The target is a DUF1508 domain-containing protein from Gammaproteobacteria.

Target sequence: MKVIDSKNWAWYLFEHEGSLYLDANCNMSAFGYTYMIKLNEVEQQQYKSGGRDYLNKLAHDIHYSVPIAKGTTSIYKDRGVSKDLSALATEAVKTWREGTNFS

Starting nanobody, numbered sequentially along its chain: EVQLVESGGGLVQPGRSLTLSCAASGFTVSDDRTGWYRQAPGKQRELVAAIRRSRTNYADSVKGRFTISRDNAKNSIYLQMNSLRPEDTALYYCAAWIIERYDRKDYWGQGTQVTVSS

Folding the sequences together gives this model.
Amino acid sequence: MKVIDSKNWAWYLFEHEGSLYLDANCNMSAFGYTYMIKLNEVEQQQYKSGGRDYLNKLAHDIHYSVPIAKGTTSIYKDRGVSKDLSALATEAVKTWREGTNFS
Amino acid sequence: EVQLVESGGGLVQPGRSLTLSCAASGFTVSDDRTGWYRQAPGKQRELVAAIRRSRTNYADSVKGRFTISRDNAKNSIYLQMNSLRPEDTALYYCAAWIIERYDRKDYWGQGTQVTVSS
């Protein structure tokens, strides 16, 4: 898994095995969590045309929908990636940040 | 609670060797970037060596003389310092850079003094 773009404190875009994944920095009240989805065909086309502005919107929409809440109406509810894929994302970020901003 | 405890500093003659040790607790050393920094009097703190997984990096001034290593069973890192020079005199710090996707925390030990003098 490889970081291909990010917005500080907001989201990461990953590439993995030919697919794109967007990880969003979310919260539910004071509780912070991360939520990553695989981009579907429509979302990939919108990213191709809208770039980072589209990713800003998508990450915001995921966060506001609160996909992890009990009884959530989020359209992202069942789109969260596996724990194994989430672990690869954390590893990719650690590698990507390695050697930068150690101080 | 993350803790880093350095040991092995001392007074040594130029050309001699010294091994620094850092015992870590509160995190797994193999998962995060760890390393050694040094600060000489009147100078800024500088990176000496760092390790994560199989990757190492060194300051140009120490390449070929210093070696960083890790013992995962003891959750410890080491700095082997060979061919010591007076300009290596400094306070040496163990450091850890613990990275999550949207957070970073840096930890420092108390430091161990290395003095290279006749």
């Amino acid at each position: 898994m490889k970081v291909i773009d990010s917005k500080n404190w907001a989201w990461y875009l990953f590439e993995h095995e030919g697919s794109l994944y967007l990880d969003a920095n979310c919260n539910m009240s004071a509780f912070g969590y991360t939520y990553m989805i695989k981009l579907n065909e429509v979302e990939q086309q919108q990213y191709k045309s809208g770039g980072r502005d589209y990713l800003n919107k998508l990450a915001h929409d995921i966060h506001y929908s609160v996909p992890i809440a009990k009884g959530t109406t989020s359209i992202y509810k069942d789109r969260g990636v596996s724990k194994d894929l989430s672990a690869l994302a954390t590893e990719a970020v650690k590698t990507w940040r390695e050697g930068t901003n150690f101080s | 609670e993350v803790q880093l405890v350095e040991s092995g500093g001392g007074l040594v003659q130029p050309g001699r060797s010294l091994t620094l040790s850092c015992a870590a607790s509160g995190f797994t050393v193999s998962d995060d970037r760890t390393g050694w920094y040094r600060q000489a009097p009147g100078k800024q703190r500088e990176l000496v060596a760092a390790i994560r997984r199989s990757r190492t990096n060194y300051a140009d001034s120490v390449k070929g003389r210093f070696t960083i290593s890790r013992d995962n069973a003891k959750n410890s890192i080491y700095l082997q310092m060979n061919s010591l020079r007076p300009e290596d005199t400094a306070l040496y710090y163990c450091a850890a850079w613990i990275i999550e996707r949207y957070d970073r925390k840096d930890y420092w030990g108390q430091g161990t003094q290395v003095t290279v003098s006749s």

Every structure and binding outcome here comes from prediction, and none has been measured.

Under R52Y and Y102F, the first round's mutations, the predicted interface becomes weaker. In the parent, the best design so far, R52 in CDR2 forms a salt bridge with target E91. Y102 in CDR3 nestles among target W9 to Y12, D23 to N25 and T34, hydrogen-bonding to D23. The variant cannot be placed reliably, but losing either the charge or the hydroxyl could account for the drop.

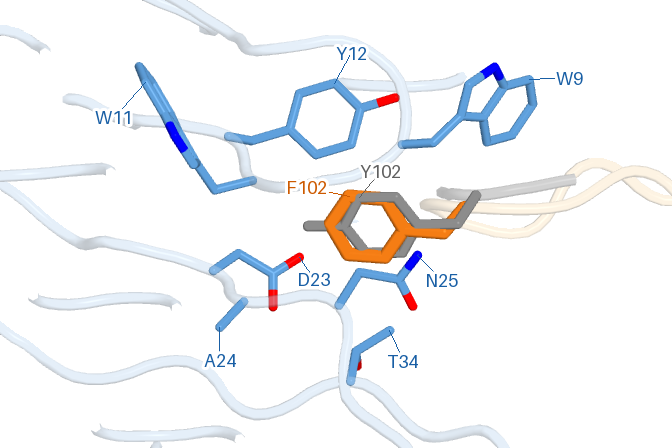
Y102F, with the old side chain gray, the new one orange and target residues, including W9, Y12 and D23, blue. Dashes in these pictures mark polar contacts in a single prediction; the text goes by what most predictions agree on, which may be fewer bonds.

Round 2 brings R52D, Y102D and R104N, and predicted affinity worsens sharply. Acidic side chains would now face target E91 and D23, suggesting repulsion, and CDR3 loses the arginine that rests on target F102. There is no dependable pose to confirm this.

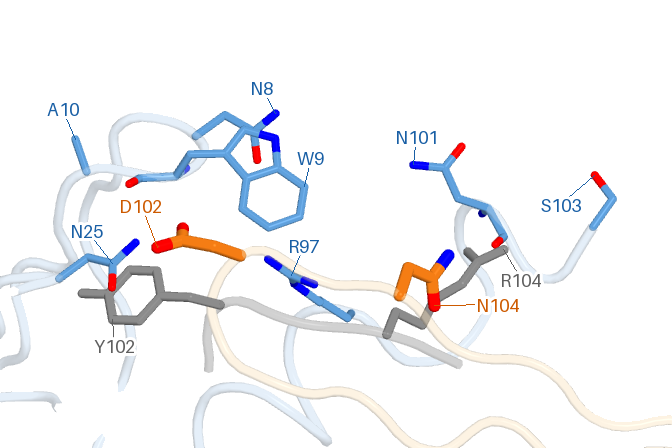
Y102D and R104N overlaid on the parent's pose, near target W9, N25 and R97.

Think of R101S, R104N and D106Y, all in CDR3, as a large downgrade to predicted binding. The parent's R101 pairs with target D23 and hydrogen-bonds to T34, S86 and T90, whereas binder D106 only grazes the target. Serine has neither arginine's reach nor its charge, so R101S is the likeliest cause, though it is not tested alone and the new contacts are uncertain.

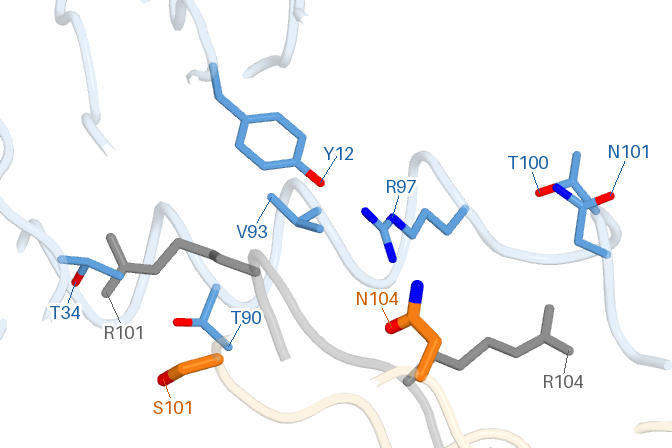
R101S and R104N overlaid on the parent's pose, with target Y12, T34, T90 and R97.

With R53D and W97R in round 4, the binder is expected to bind less readily. R53 in CDR2 makes a salt bridge to target E91, which aspartate would probably repel. W97 in CDR3 lies against target N101 and F102. Without a trustworthy model of the variant, the effects are hard to separate.

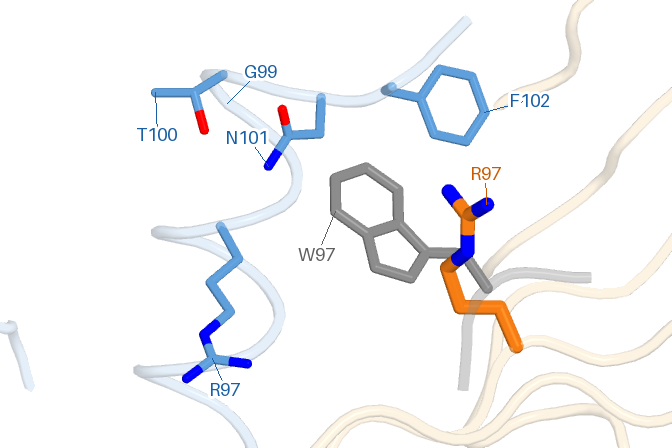
Binder W97R beside target R97, N101 and F102.

Computed against the parent, D32N, I99V and R104G come out negative for binding. D32 in CDR1 pairs with target K94, while I99 in CDR3 leans on target K94 and R97. The mutations neutralize the aspartate, shorten the isoleucine and remove the side chain at 104. Any could contribute, and the variant's placement is unresolved.

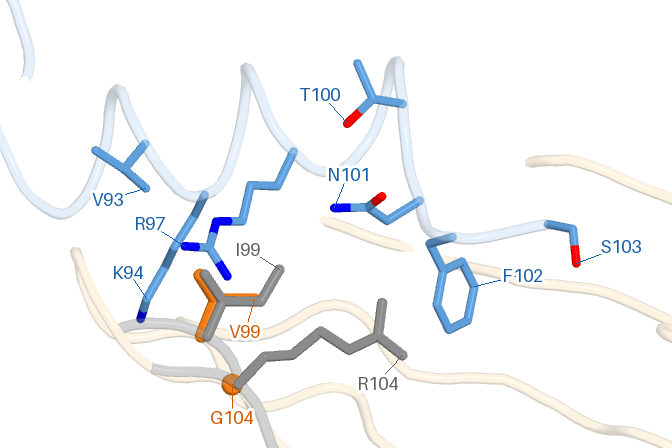
I99V and R104G with target K94, R97 and F102.

If you make R33Q and Y102N, as round 6 does, predicted binding goes down steeply. R33 in CDR1 rests on target F102 in the parent. No clear pose emerges, but asparagine seems too small to fill the space that binder Y102 occupies.

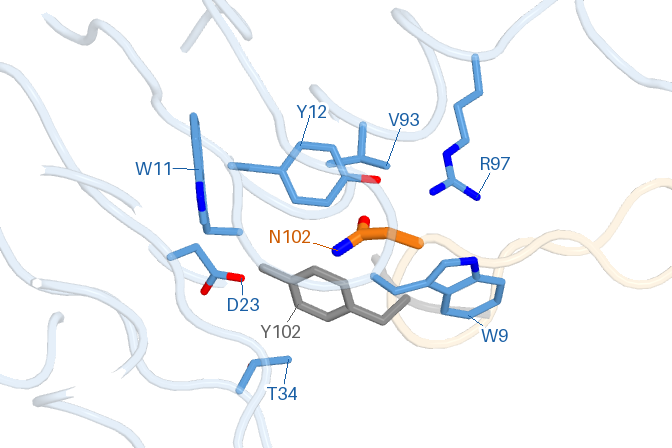
Y102N overlaid on the parent's pose, among target W9, W11, Y12 and D23.

Under N57Y and R104E in round 7, the modelled interface becomes stronger. N57 in CDR2 has no consistent partner, whereas tyrosine reaches target F102. Position 104 trades its contact with that ring for a salt bridge to target R97, and binder W97 also loses touch with the ring. Aromatic packing and charge pairing may both help, and both mutations pass into the new parent.

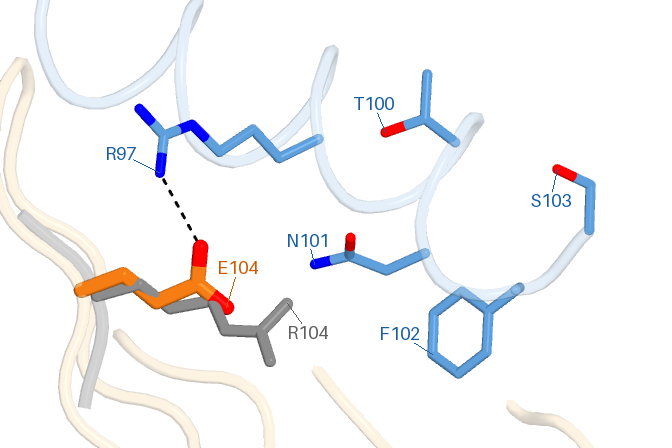
R104E with target R97, N101 and F102.

Round 8 introduces D32Y and Y57R, and predicted affinity worsens. Y32 still touches target K94 but cannot form the salt bridge. R57 stays against target F102 and adds a hydrogen bond to its backbone. Elsewhere, binder R52 sits near the like-charged target K94, and binder R101 loses contact with target A89. The added bond apparently does not offset these costs.

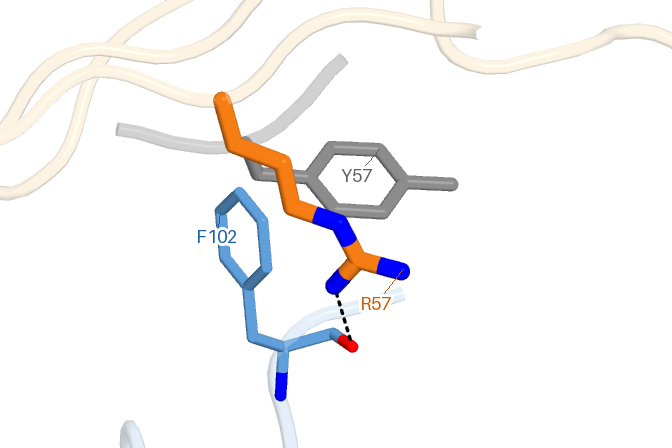
Y57R beside target F102.

Think of D32Y with D103W as a major downgrade to computed binding. The charge that pairs with target K94 is again removed. D103 in CDR3 only brushes target W9 and R97, so its contacts explain little. A bulky tryptophan might disturb the neighbouring R101 and Y102 of the binder, but no reliable structure shows this.

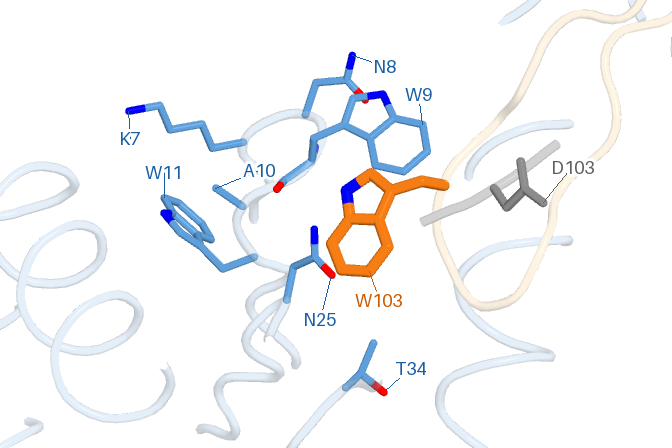
D103W near target N8, W9 and A10.

Given R53D, Y57E and E104R in round 10, the binder is predicted to bind far less readily. The parent's salt bridges to target E91 and R97 would both become like-charge encounters, and the tyrosine against target F102 is gone. This reading rests on the parent, since the variant's position is uncertain.

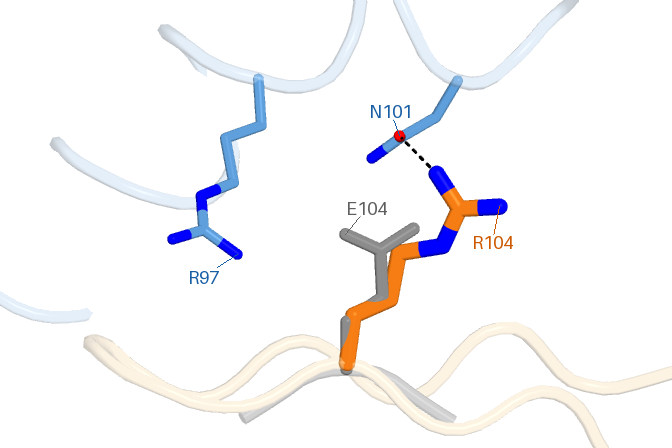
E104R with target R97 and N101.

Computed against the parent, R53D, Y57N and I99F are strongly negative for binding and yield no convincing pose. The first two remove partners of target E91 and F102. Phenylalanine at 99 may also be too bulky for the spot against target K94 and R97.

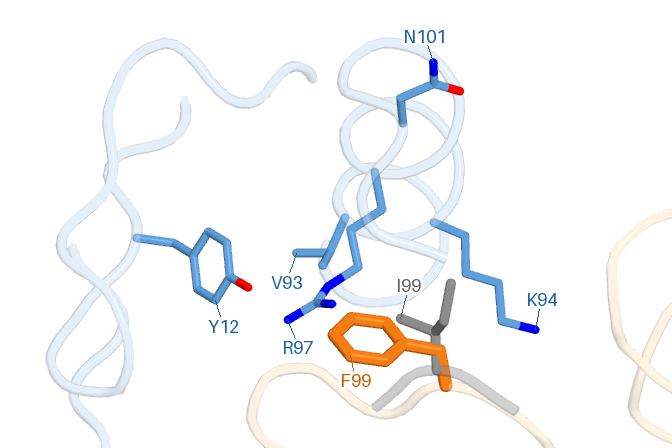
I99F near target V93, K94 and R97.

If you make D32S and Y102F in round 12, expected binding falls a long way. Serine cannot form a salt bridge with target K94, and phenylalanine has no hydroxyl to offer target D23. The new geometry is unsettled, but this second setback involving Y102F suggests that the ring alone may not suffice.

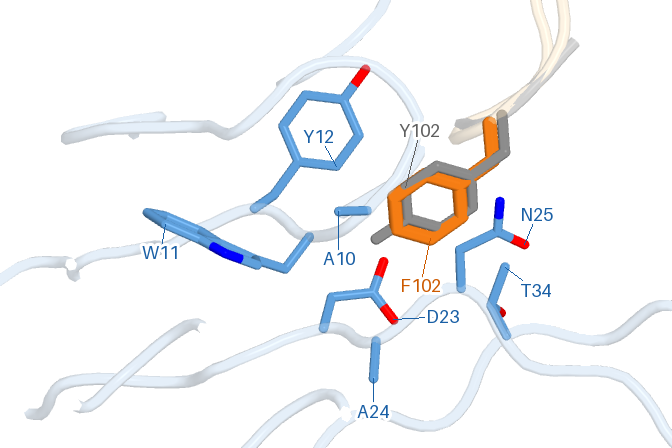
Y102F among target W11, Y12, D23 and N25.

Under R53D, R55I and E100L in round 13, the predicted interface becomes much weaker. The two CDR2 arginines pair with E91 and E98 on the target's helix, while E100 in CDR3 scarcely meets it. Losing the charge match is the simplest explanation, although the variant cannot be positioned with confidence.

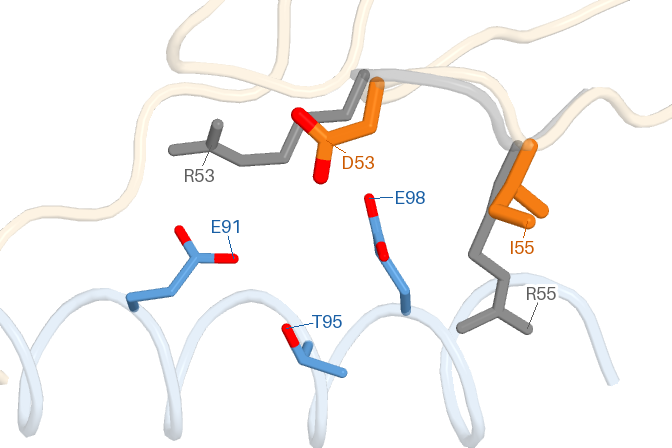
R55I and R53D overlaid on the parent's pose, facing target E91, T95 and E98.

Round 14 combines R53G, Y57E and I99R, and predicted affinity worsens greatly. Partners of target E91 and F102 are again removed, and arginine at 99 would bring positive charge beside target K94 and R97. Repulsion there is plausible, though no firm pose supports it.

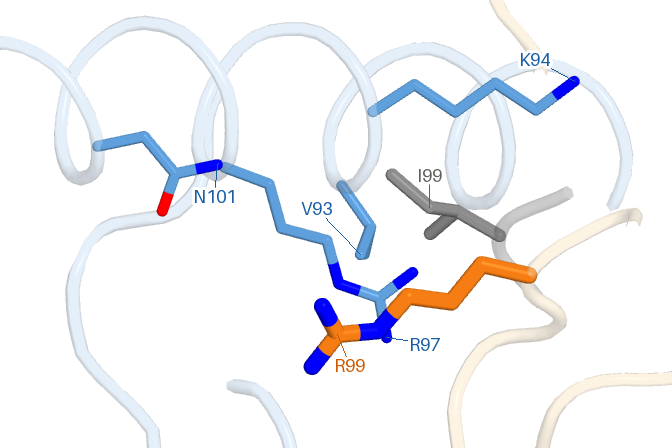
I99R beside target V93, K94 and R97.

Think of W97R, I99V and E100G in round 15 as an upgrade to predicted binding. Binder W97 has no stable contact in this parent, and its replacement only skims target N101. V99 keeps the packing against target K94 and R97, and position 100 stays marginal. These local contacts hardly explain the gain, but binder R52 and R55 now both reach target F102, so the interface may have settled differently. All three mutations are carried forward. Their success also shifts suspicion in rounds 4 and 5 toward the mutations accompanying W97R and I99V, although the parent differs.

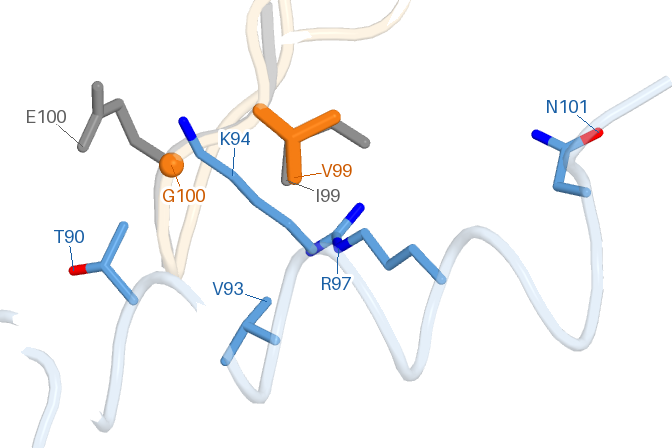
I99V and E100G with target V93, K94 and R97.

With R33S, Y57F and R97K in round 16, the binder is expected to bind much less readily. S33 still touches target F102 but lacks the hydrogen bond that R33 makes to its backbone in this parent. Y57 lies against target F102 and S103, whereas F57 only grazes F102, and binder position 97 remains peripheral. Binder L47 and R52 also lose contact with target S103 and F102, respectively, suggesting a looser hold on this whole segment. The parent is kept.

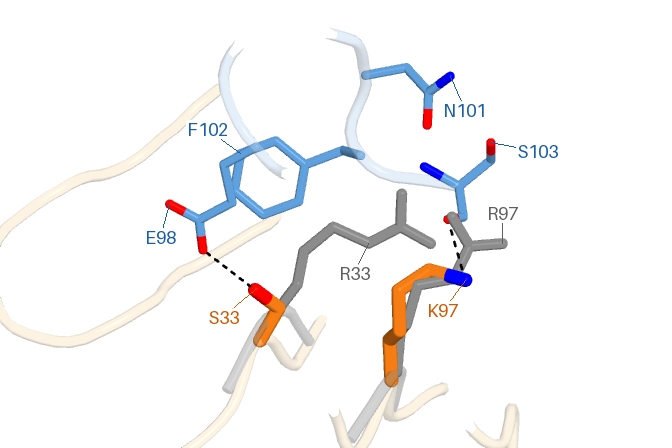
Binder R33S and R97K near target N101, F102 and S103.

The best design overall comes from round 15. It carries N57Y, W97R, I99V, E100G and R104E, and its predicted binding is far better than the start's, with moderate confidence in the modelled interface.

Final sequence: EVQLVESGGGLVQPGRSLTLSCAASGFTVSDDRTGWYRQAPGKQRELVAAIRRSRTYYADSVKGRFTISRDNAKNSIYLQMNSLRPEDTALYYCAARIVGRYDEKDYWGQGTQVTVSS

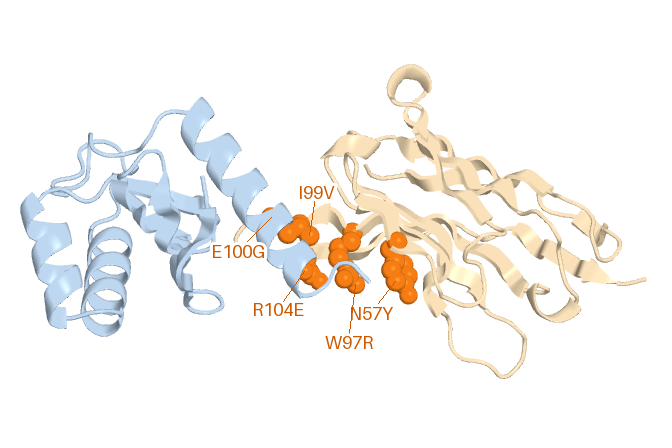
The whole final complex, with the target pale blue, the binder pale orange and side chains that differ from the start as orange spheres.

Against this target, the predictions favor a CDR3 anchored by arginine at 101 and tyrosine at 102, both engaging target D23. They also favor charges that complement the target's helix: binder D32 opposite K94, binder R52, R53 and R55 opposite E91 and E98, and binder E104 opposite R97. A modest aliphatic side chain such as valine suits binder position 99. Target F102 is best surrounded, here by binder R33, A50, R52, R55 and Y57, with framework L47 against target S103.

The predictions disfavor variants that replace binder R101 or Y102, neutralize or reverse the paired charges, swap out R33 or Y57, or put a large side chain at 99 or 103. Binder positions 97 and 100 appear more open to change. Because every round combines mutations, each of these preferences is an inference from patterns across variants.